The target is a DUF192 domain-containing protein from a Gemmatimonadota bacterium.

Target sequence: MKIVHWPFTIILAIGSVLGTARDSRFVAQSSLTQVGTALVILDNDTITAEVAATSEERSKGLMDREEVPDGTGMLFTFEREAMRTFWMQDTLVDLDIAFLDASMTIIDIQEMESGSSQIYESSGPAKFALEVPKGWFAEHHIMIGSRAKIVFL

Starting minibinder: PAIDEDGESLNHRAFLKMIKLVKKYFKKEGLEIDEDLYKLFPEAYKELKKIQEEIEKHGIEYSEEYIKELAEKIAKKVIEKYKEIKKKQ

This is the structural model for those sequences.
Amino acid sequence: MKIVHWPFTIILAIGSVLGTARDSRFVAQSSLTQVGTALVILDNDTITAEVAATSEERSKGLMDREEVPDGTGMLFTFEREAMRTFWMQDTLVDLDIAFLDASMTIIDIQEMESGSSQIYESSGPAKFALEVPKGWFAEHHIMIGSRAKIVFL
Amino acid sequence: PAIDEDGESLNHRAFLKMIKLVKKYFKKEGLEIDEDLYKLFPEAYKELKKIQEEIEKHGIEYSEEYIKELAEKIAKKVIEKYKEIKKKQ
């Protein structure tokens, strides 16, 4: 006879079809302050990114995360271009960061080690920053001058 | 995580100013920035965050000059602690 196994093994880790029920209206014109997801497309490769759009979200970043799966990351959005400062406070995974100007062009890429006390400053004014697992940009041949397309979901 | 001025928070604005003041001091004194300095920034940030929380709790208004003075005060503390660390070496 049929034996039921438990259904909710790992739906969250996929972030796929069912996860989208949460907030496709957040794409591009969200009314206010909702944490969302974006696709950051660089050449033929895509990062599925959590969006940090408020001061609180940007200050938390990826703190306390035990892993950041390949192909995921965090997109930091700012209201204007400016010099940006990051650190690895309470960040448990190694990350690379790209800084992007208002045209969504990568102007700077830096490596950031977990547990580092260093302060990481952008090389020029940025309106976006993208954190990814260490090595992702190099593996996908993403360099300074690469232009992203950002699709807010 | 970001430390950014786009936040309206006093702690981030003062913290960034404090970092700039400390770096300016190191350049003036011919000191190289090292891990002993960087390791003092988390405590400085926590102090600034507590001050922001008190300001928000009591609805206190503050000026750009207050942020500058606060950053200067915390920068002095960081530099003093740095010197104490180097004395033990």
């Amino acid at each position: 006879m049929k034996i039921v196994h438990w259904p909710f093994t790992i739906i969250l880790a996929i972030g796929s079809v069912l996860g989208t029920a949460r907030d496709s209206r957040f794409v591009a014109q969200s009314s206010l302050t909702q944490v969302g997801t974006a696709l950051v497309i660089l050449d033929n490769d895509t990062i599925t990114a959590e969006v940090a759009a408020t001061s609180e979200e940007r200050s938390k970043g990826l703190m306390d995360r035990e892993e950041v799966p390949d192909g995921t990351g965090m997109l930091f959005t700012f209201e204007r271009e400016a010099m940006r400062t990051f650190w690895m406070q309470d960040t448990l995974v190694d990350l690379d960061i790209a800084f992007l100007d208002a045209s969504m062009t990568i102007i700077d890429i830096q490596e950031m080690e977990s547990g580092s006390s260093q302060i990481y400053e952008s090389s020029g004014p940025a309106k976006f920053a993208l954190e990814v697992p260490k090595g992702w940009f190099a593996e996908h041949h993403i360099m300074i001058g690469s232009r992203a397309k950002i699709v807010f979901l | 995580p970001a430390i950014d001025e786009d936040g309206e928070s006093l702690n981030h604005r003062a913290f960034l100013k404090m970092i700039k003041l400390v770096k300016k001091y190191f350049k003036k004194e011919g000191l190289e920035i090292d891990e002993d300095l960087y390791k003092l920034f988390p405590e400085a940030y926590k102090e600034l965050k507590k001050i922001q929380e008190e300001i928000e709790k009591h609805g206190i208004e503050y000026s750009e000059e207050y942020i500058k003075e606060l950053a200067e005060k915390i920068a002095k503390k960081v530099i003093e602690k740095y010197k104490e660390i180097k004395k033990k070496q």

All structures and effects on binding described here, however plausible, are computed predictions and not measurements.

The mutant A2→E/H12→Y is expected to be a much weaker binder than the starting design, which serves as the first reference. In the reference, binder A2 lies in the N-terminal loop against target R58, F76 and F86, its backbone hydrogen-bonded to that of R58. Binder H12, in helix 1, hydrogen-bonds to target S59. The mutant cannot be placed reliably. A charged glutamate may suit the aromatic site poorly, but the tyrosine could also be responsible.

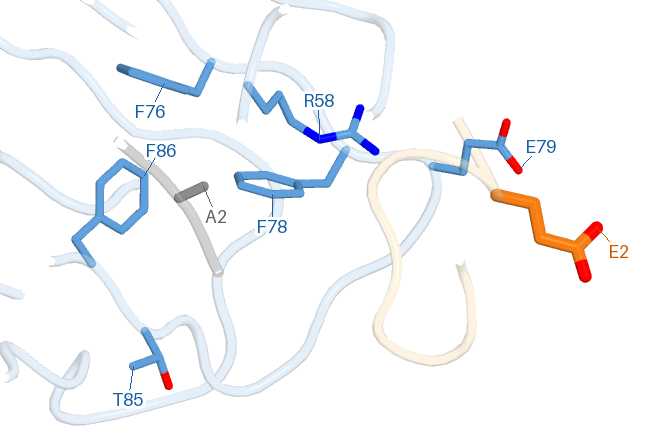
A2→E, overlaid on the reference pose near target R58, F76 and F86, with the old side chain gray, the new one orange and target residues blue. In every panel, a dashed line is a polar contact in that particular model; the text goes by what most predictions agree on, which may be fewer bonds.

F15→V/F41→W is less likely to bind, by the model. Binder F15 in helix 1 normally rests against target W87, and binder F41 in helix 2 against target I119. The mutant's position is uncertain, so its contacts are unknown. Shrinking one hydrophobic side chain and enlarging the other may spoil the fit, although the two effects cannot be separated.

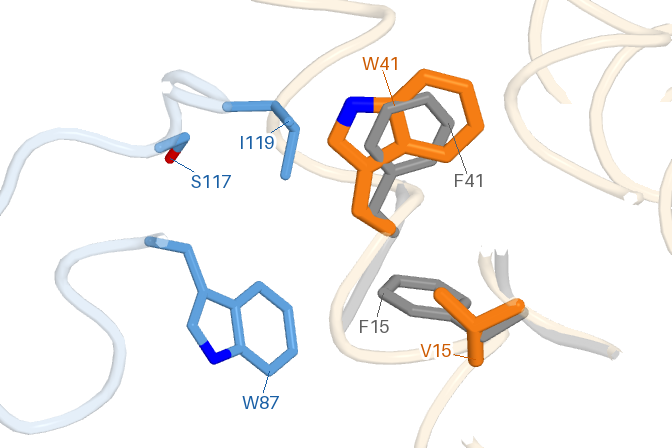
F15→V/F41→W, overlaid on the reference pose near target W87, S117 and I119.

E35→D leaves predicted binding essentially unchanged and is not kept. Binder E35, in helix 2, only grazes target S117, and the shorter aspartate has no consistent partner. The pose moves, but this marginal contact appears to matter little.

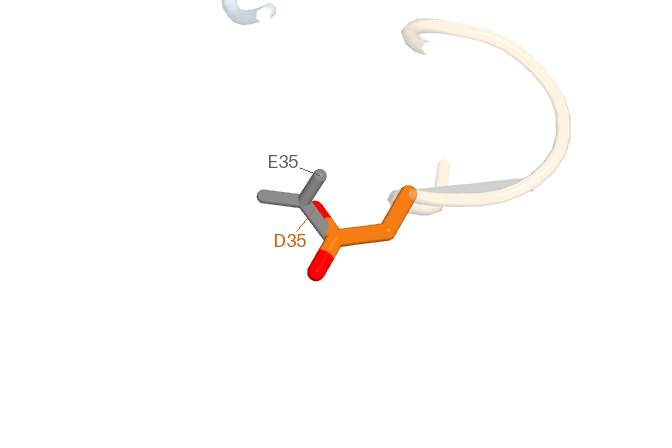
E35→D, with the earlier binder overlaid on the new pose and no target residue near enough to show.

With A2→V alone, the design is expected to be a weaker binder. The alanine's fit against target R58, F76 and F86 gives way to an unresolved binding mode. Valine is also nonpolar, so its branched bulk is a likely cause, in a site that may have room for little more than a methyl group.

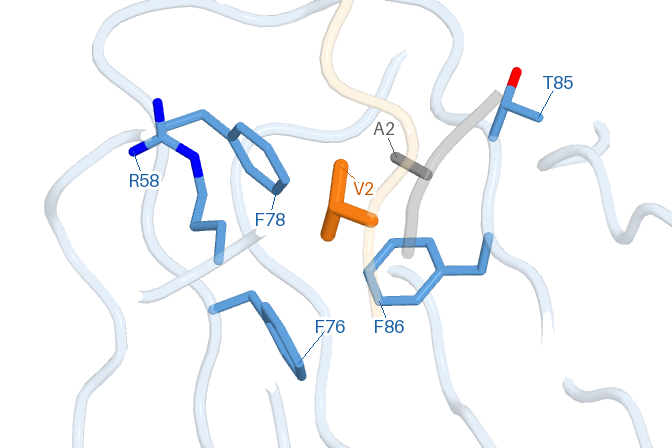
A2→V beside target R58, F76, F78 and F86.

The model rates E5→F/K23→L as less likely to bind. Binder E5, in the N-terminal loop, has no regular target contact in the reference, whereas K23 in helix 1 forms a salt bridge with target E121. No dependable structure of the complex emerges. Leucine cannot supply that charge pair, which may explain the decline, though the new phenylalanine could contribute.

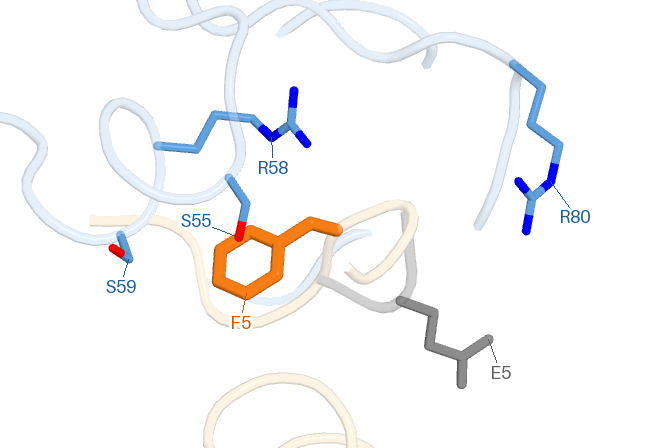
E5→F near target S55, R58, S59 and R80.

H12→D is expected to be a stronger binder and becomes the reference. The aspartate in helix 1 keeps the hydrogen bond that histidine made with target S59, so the contacts alone do not explain the gain. A carboxylate may be a better acceptor for the serine hydroxyl, and its charge may suit a target helix in which R58 and K60 flank that serine.

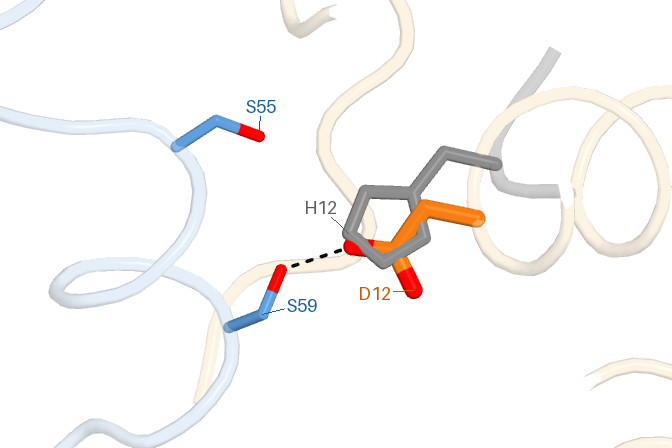
H12→D beside target S55 and S59.

A2→I, made on this new background, is less likely to bind, by the model. Isoleucine retains the backbone hydrogen bond to target R58 and the contacts with R58 and F86, but meets F78 instead of F76. The pose changes, and neighboring binder I3 no longer rests against target T85. As with valine, the larger side chain seems too bulky for the loop to sit as before.

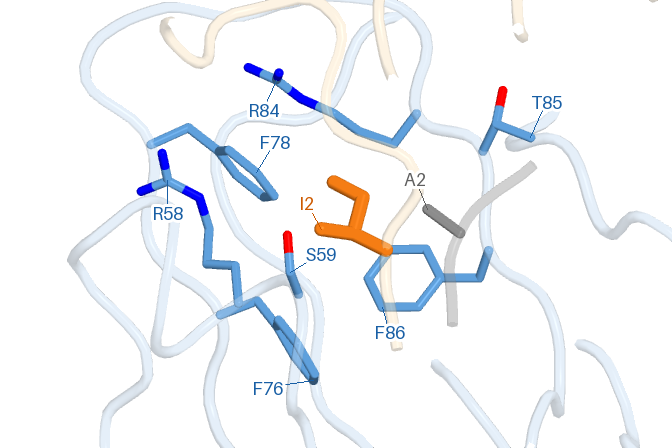
A2→I among target R58, F76, F78, T85 and F86.

By the model, P1→R/K39→G is more likely to bind, and both mutations pass into the reference. Like the proline, binder R1 lies against target S59, M63 and W87 and hydrogen-bonds backbone to backbone with W87. It gives up contacts with K60 and M88 but adds a hydrogen bond to the S59 backbone. In helix 2, G39 loses the lysine's faint contact with target S117, while binder P42 settles against target W87 in an adjusted pose. Either the new hydrogen bond or the repositioned helix could account for the gain.

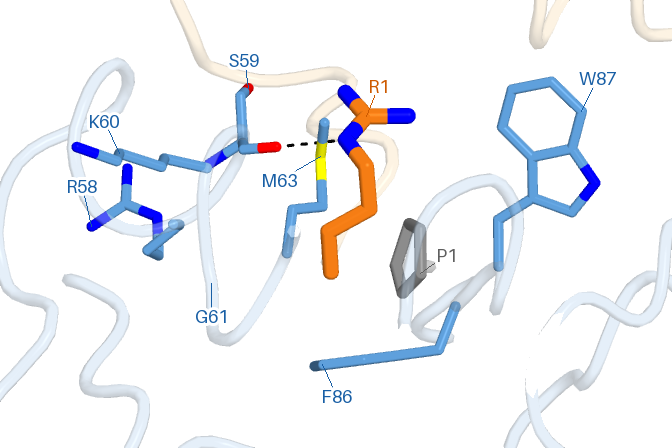
P1→R beside target S59, K60, M63 and W87.

F41→D is expected to be a far weaker binder. The mutation removes the helix 2 phenylalanine that covers target I119, and the model no longer finds a trustworthy placement. A small, charged side chain probably cannot replace a ring that fits closely against this hydrophobic residue.

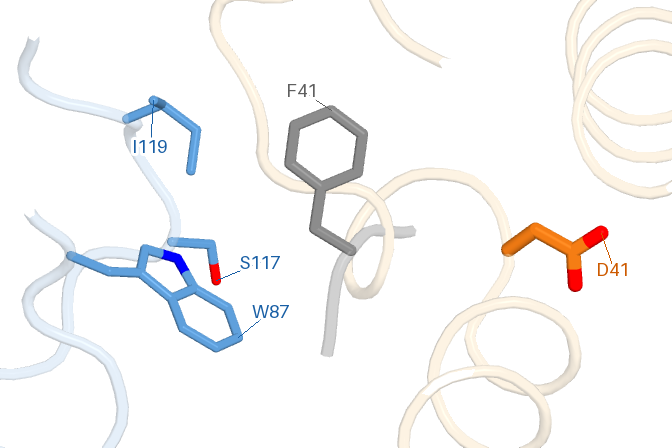
F41→D, overlaid on the reference pose near target W87, S117 and I119.

E8→Q/I19→T is much less likely to bind, by the model. Binder position 8, in the loop, brushes target S55 with either side chain. In helix 1, however, threonine loses the contact that I19 made with target I119, and in the altered pose binder P42 leaves target W87. Binder R1 gains a salt bridge with target D90 and hydrogen bonds to Q89 and E131, evidently without compensating. The lost hydrophobic contacts are the likelier cause, although neither mutation is tested alone.

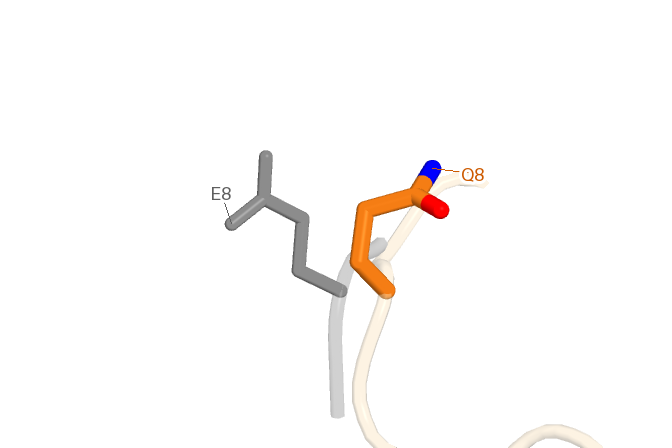
E8→Q, with no target residue near enough to show.

I3→K is also expected to bind far more weakly. In the reference, this loop isoleucine lies across target T85 and W87, and its backbone hydrogen-bonds to that of T85. The lysine mutant has no well-defined position on the target. A branched hydrocarbon plausibly anchors the loop on this strand in a way that a flexible, charged chain cannot.

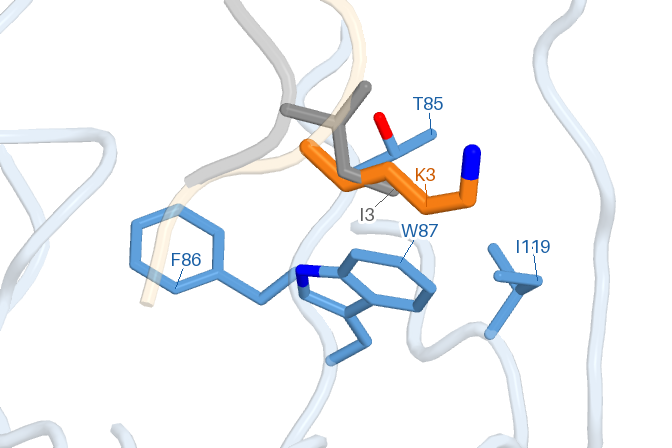
I3→K beside target T85, F86, W87 and I119.

For D6→Q, the expectation is a weaker binder. Binder D6, in the N-terminal loop, forms salt bridges with target R80 and R84. Glutamine hydrogen-bonds to R84 and touches F78 but pairs with neither charge, and the accompanying movement separates binder P42 from target W87. These arginines appear to prefer an acid to a neutral amide.

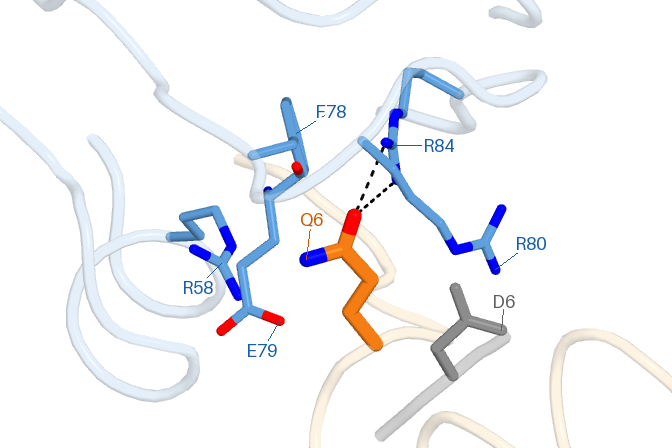
D6→Q near target F78, R80 and R84.

A2→T/E69→D is less likely to bind, by the model. Binder T2 keeps its contacts with target R58 and F86 and adds a hydrogen bond to the T85 backbone, but loses F76. In helix 3, the shorter D69 no longer reaches target F8. The pose is rearranged, with binder R1 engaging target K60 and Q89 and binder P42 losing W87. The result fits a size limit at position 2, though the helix 3 mutation may share responsibility.

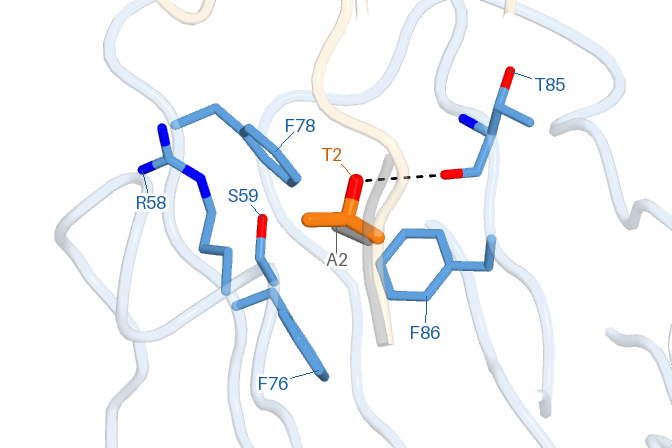
A2→T among target R58, F76, T85 and F86.

R1→I/S63→M is expected to be a weaker binder than the reference. Binder I1 still lies against target S59, M63 and W87, keeps the backbone bond to W87 and also meets K60, but loses the hydrogen bond to the S59 backbone. Binder position 63, in a loop, has no lasting target contact with either residue. The pose moves and binder P42 again parts from W87. This suggests a benefit from arginine at position 1 without isolating it.

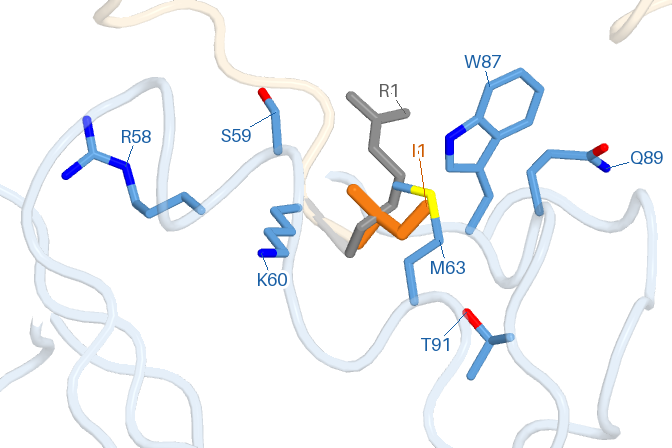
R1→I beside target S59, K60, M63 and W87.

The model finds D4→G/P42→V far less likely to bind. In the reference, binder D4 in the loop forms a salt bridge with target R58 and a hydrogen bond with S55, while P42 in helix 2 fits against target W87, Q89 and S117. The mutant's binding mode is indeterminate. Glycine removes the charge and may loosen the loop, and valine may fit less well than proline, so either could be responsible.

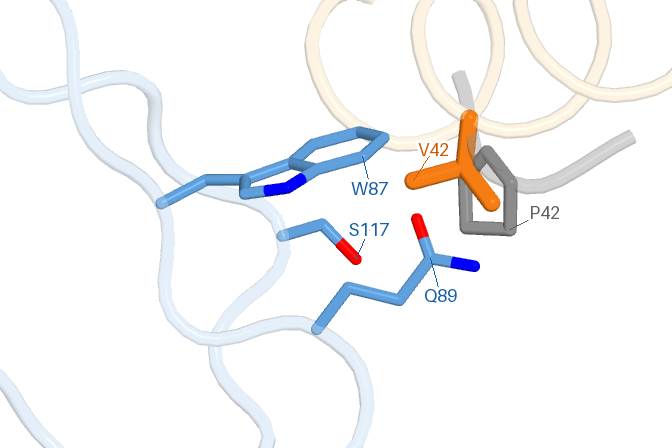
P42→V beside target W87, Q89 and S117.

G7→S/S9→N is expected to be a stronger binder and replaces the reference. Neither loop residue gains a direct contact: binder position 7 still only skims target S55, and position 9 has no persistent partner. The pose does change, and the salt bridge to target R84 passes from binder D6 to D4. The mutations may act indirectly by favoring a different loop shape, but their separate roles are unknown.

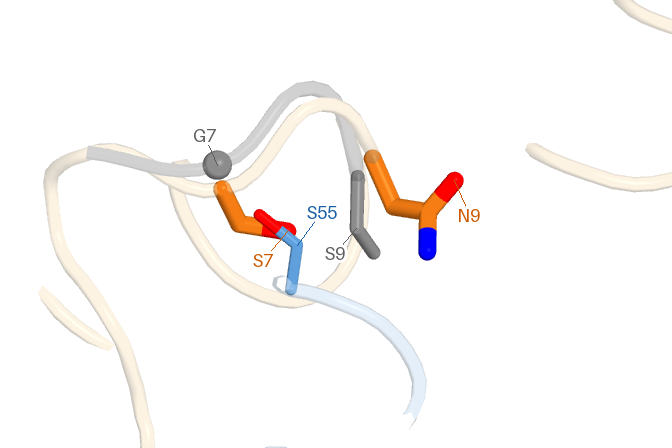
G7→S/S9→N near target S55, with the earlier binder overlaid on the new pose.

D4→R/E8→Q is much less likely to bind, by the model. In the current reference, binder D4 forms salt bridges with target R58 and R84, and binder E8 lies against target F26. The mutant cannot be positioned with any certainty. Placing an arginine between target arginines probably turns attraction into repulsion, although E8→Q may add to the loss.

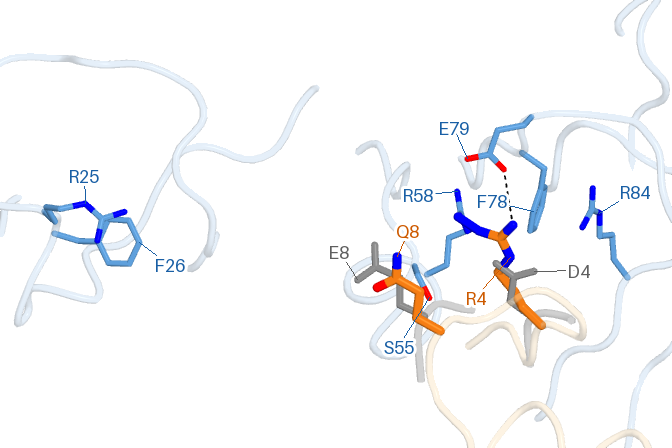
D4→R/E8→Q near target F26, R58 and R84.

The best design overall carries P1→R/G7→S/S9→N/H12→D/K39→G. It is expected to be a much stronger binder than the starting design, and its interface is modelled with confidence.

Final minibinder: RAIDEDSENLNDRAFLKMIKLVKKYFKKEGLEIDEDLYGLFPEAYKELKKIQEEIEKHGIEYSEEYIKELAEKIAKKVIEKYKEIKKKQ

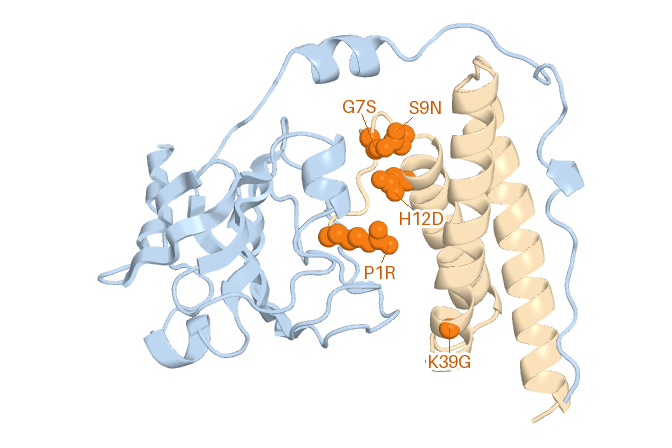
The final complex, with the target pale blue, the binder pale orange and side chains that differ from the start as orange spheres.

For this target, the predictions favor an N-terminal loop whose first three residues hydrogen-bond to the backbone of target W87, R58 and T85. Binder position 2 does best as a small alanine against target F76, F78 and F86, and position 3 as a hydrophobic isoleucine over T85 and W87. Arginine is favored at position 1, though only on evidence from double mutants. Acidic residues at binder positions 4 to 6 complement target R58, R80 and R84, with S7 and N9 possibly helping to shape the loop. Binder D12 suits target S59, and K23 pairs with target E121.

The helices supply a largely nonpolar face in the model: binder F15, P42 and Y45 cover target W87, L16 meets T85, and I19, Y38 and F41 gather around I119. Binder I74 and K77 also reach target F8, but these positions are untested. The predictions argue against added bulk at binder position 2, charged or polar residues in place of I3, F41 and probably I19, and removing or reversing the negative charge at position 6 and probably position 4.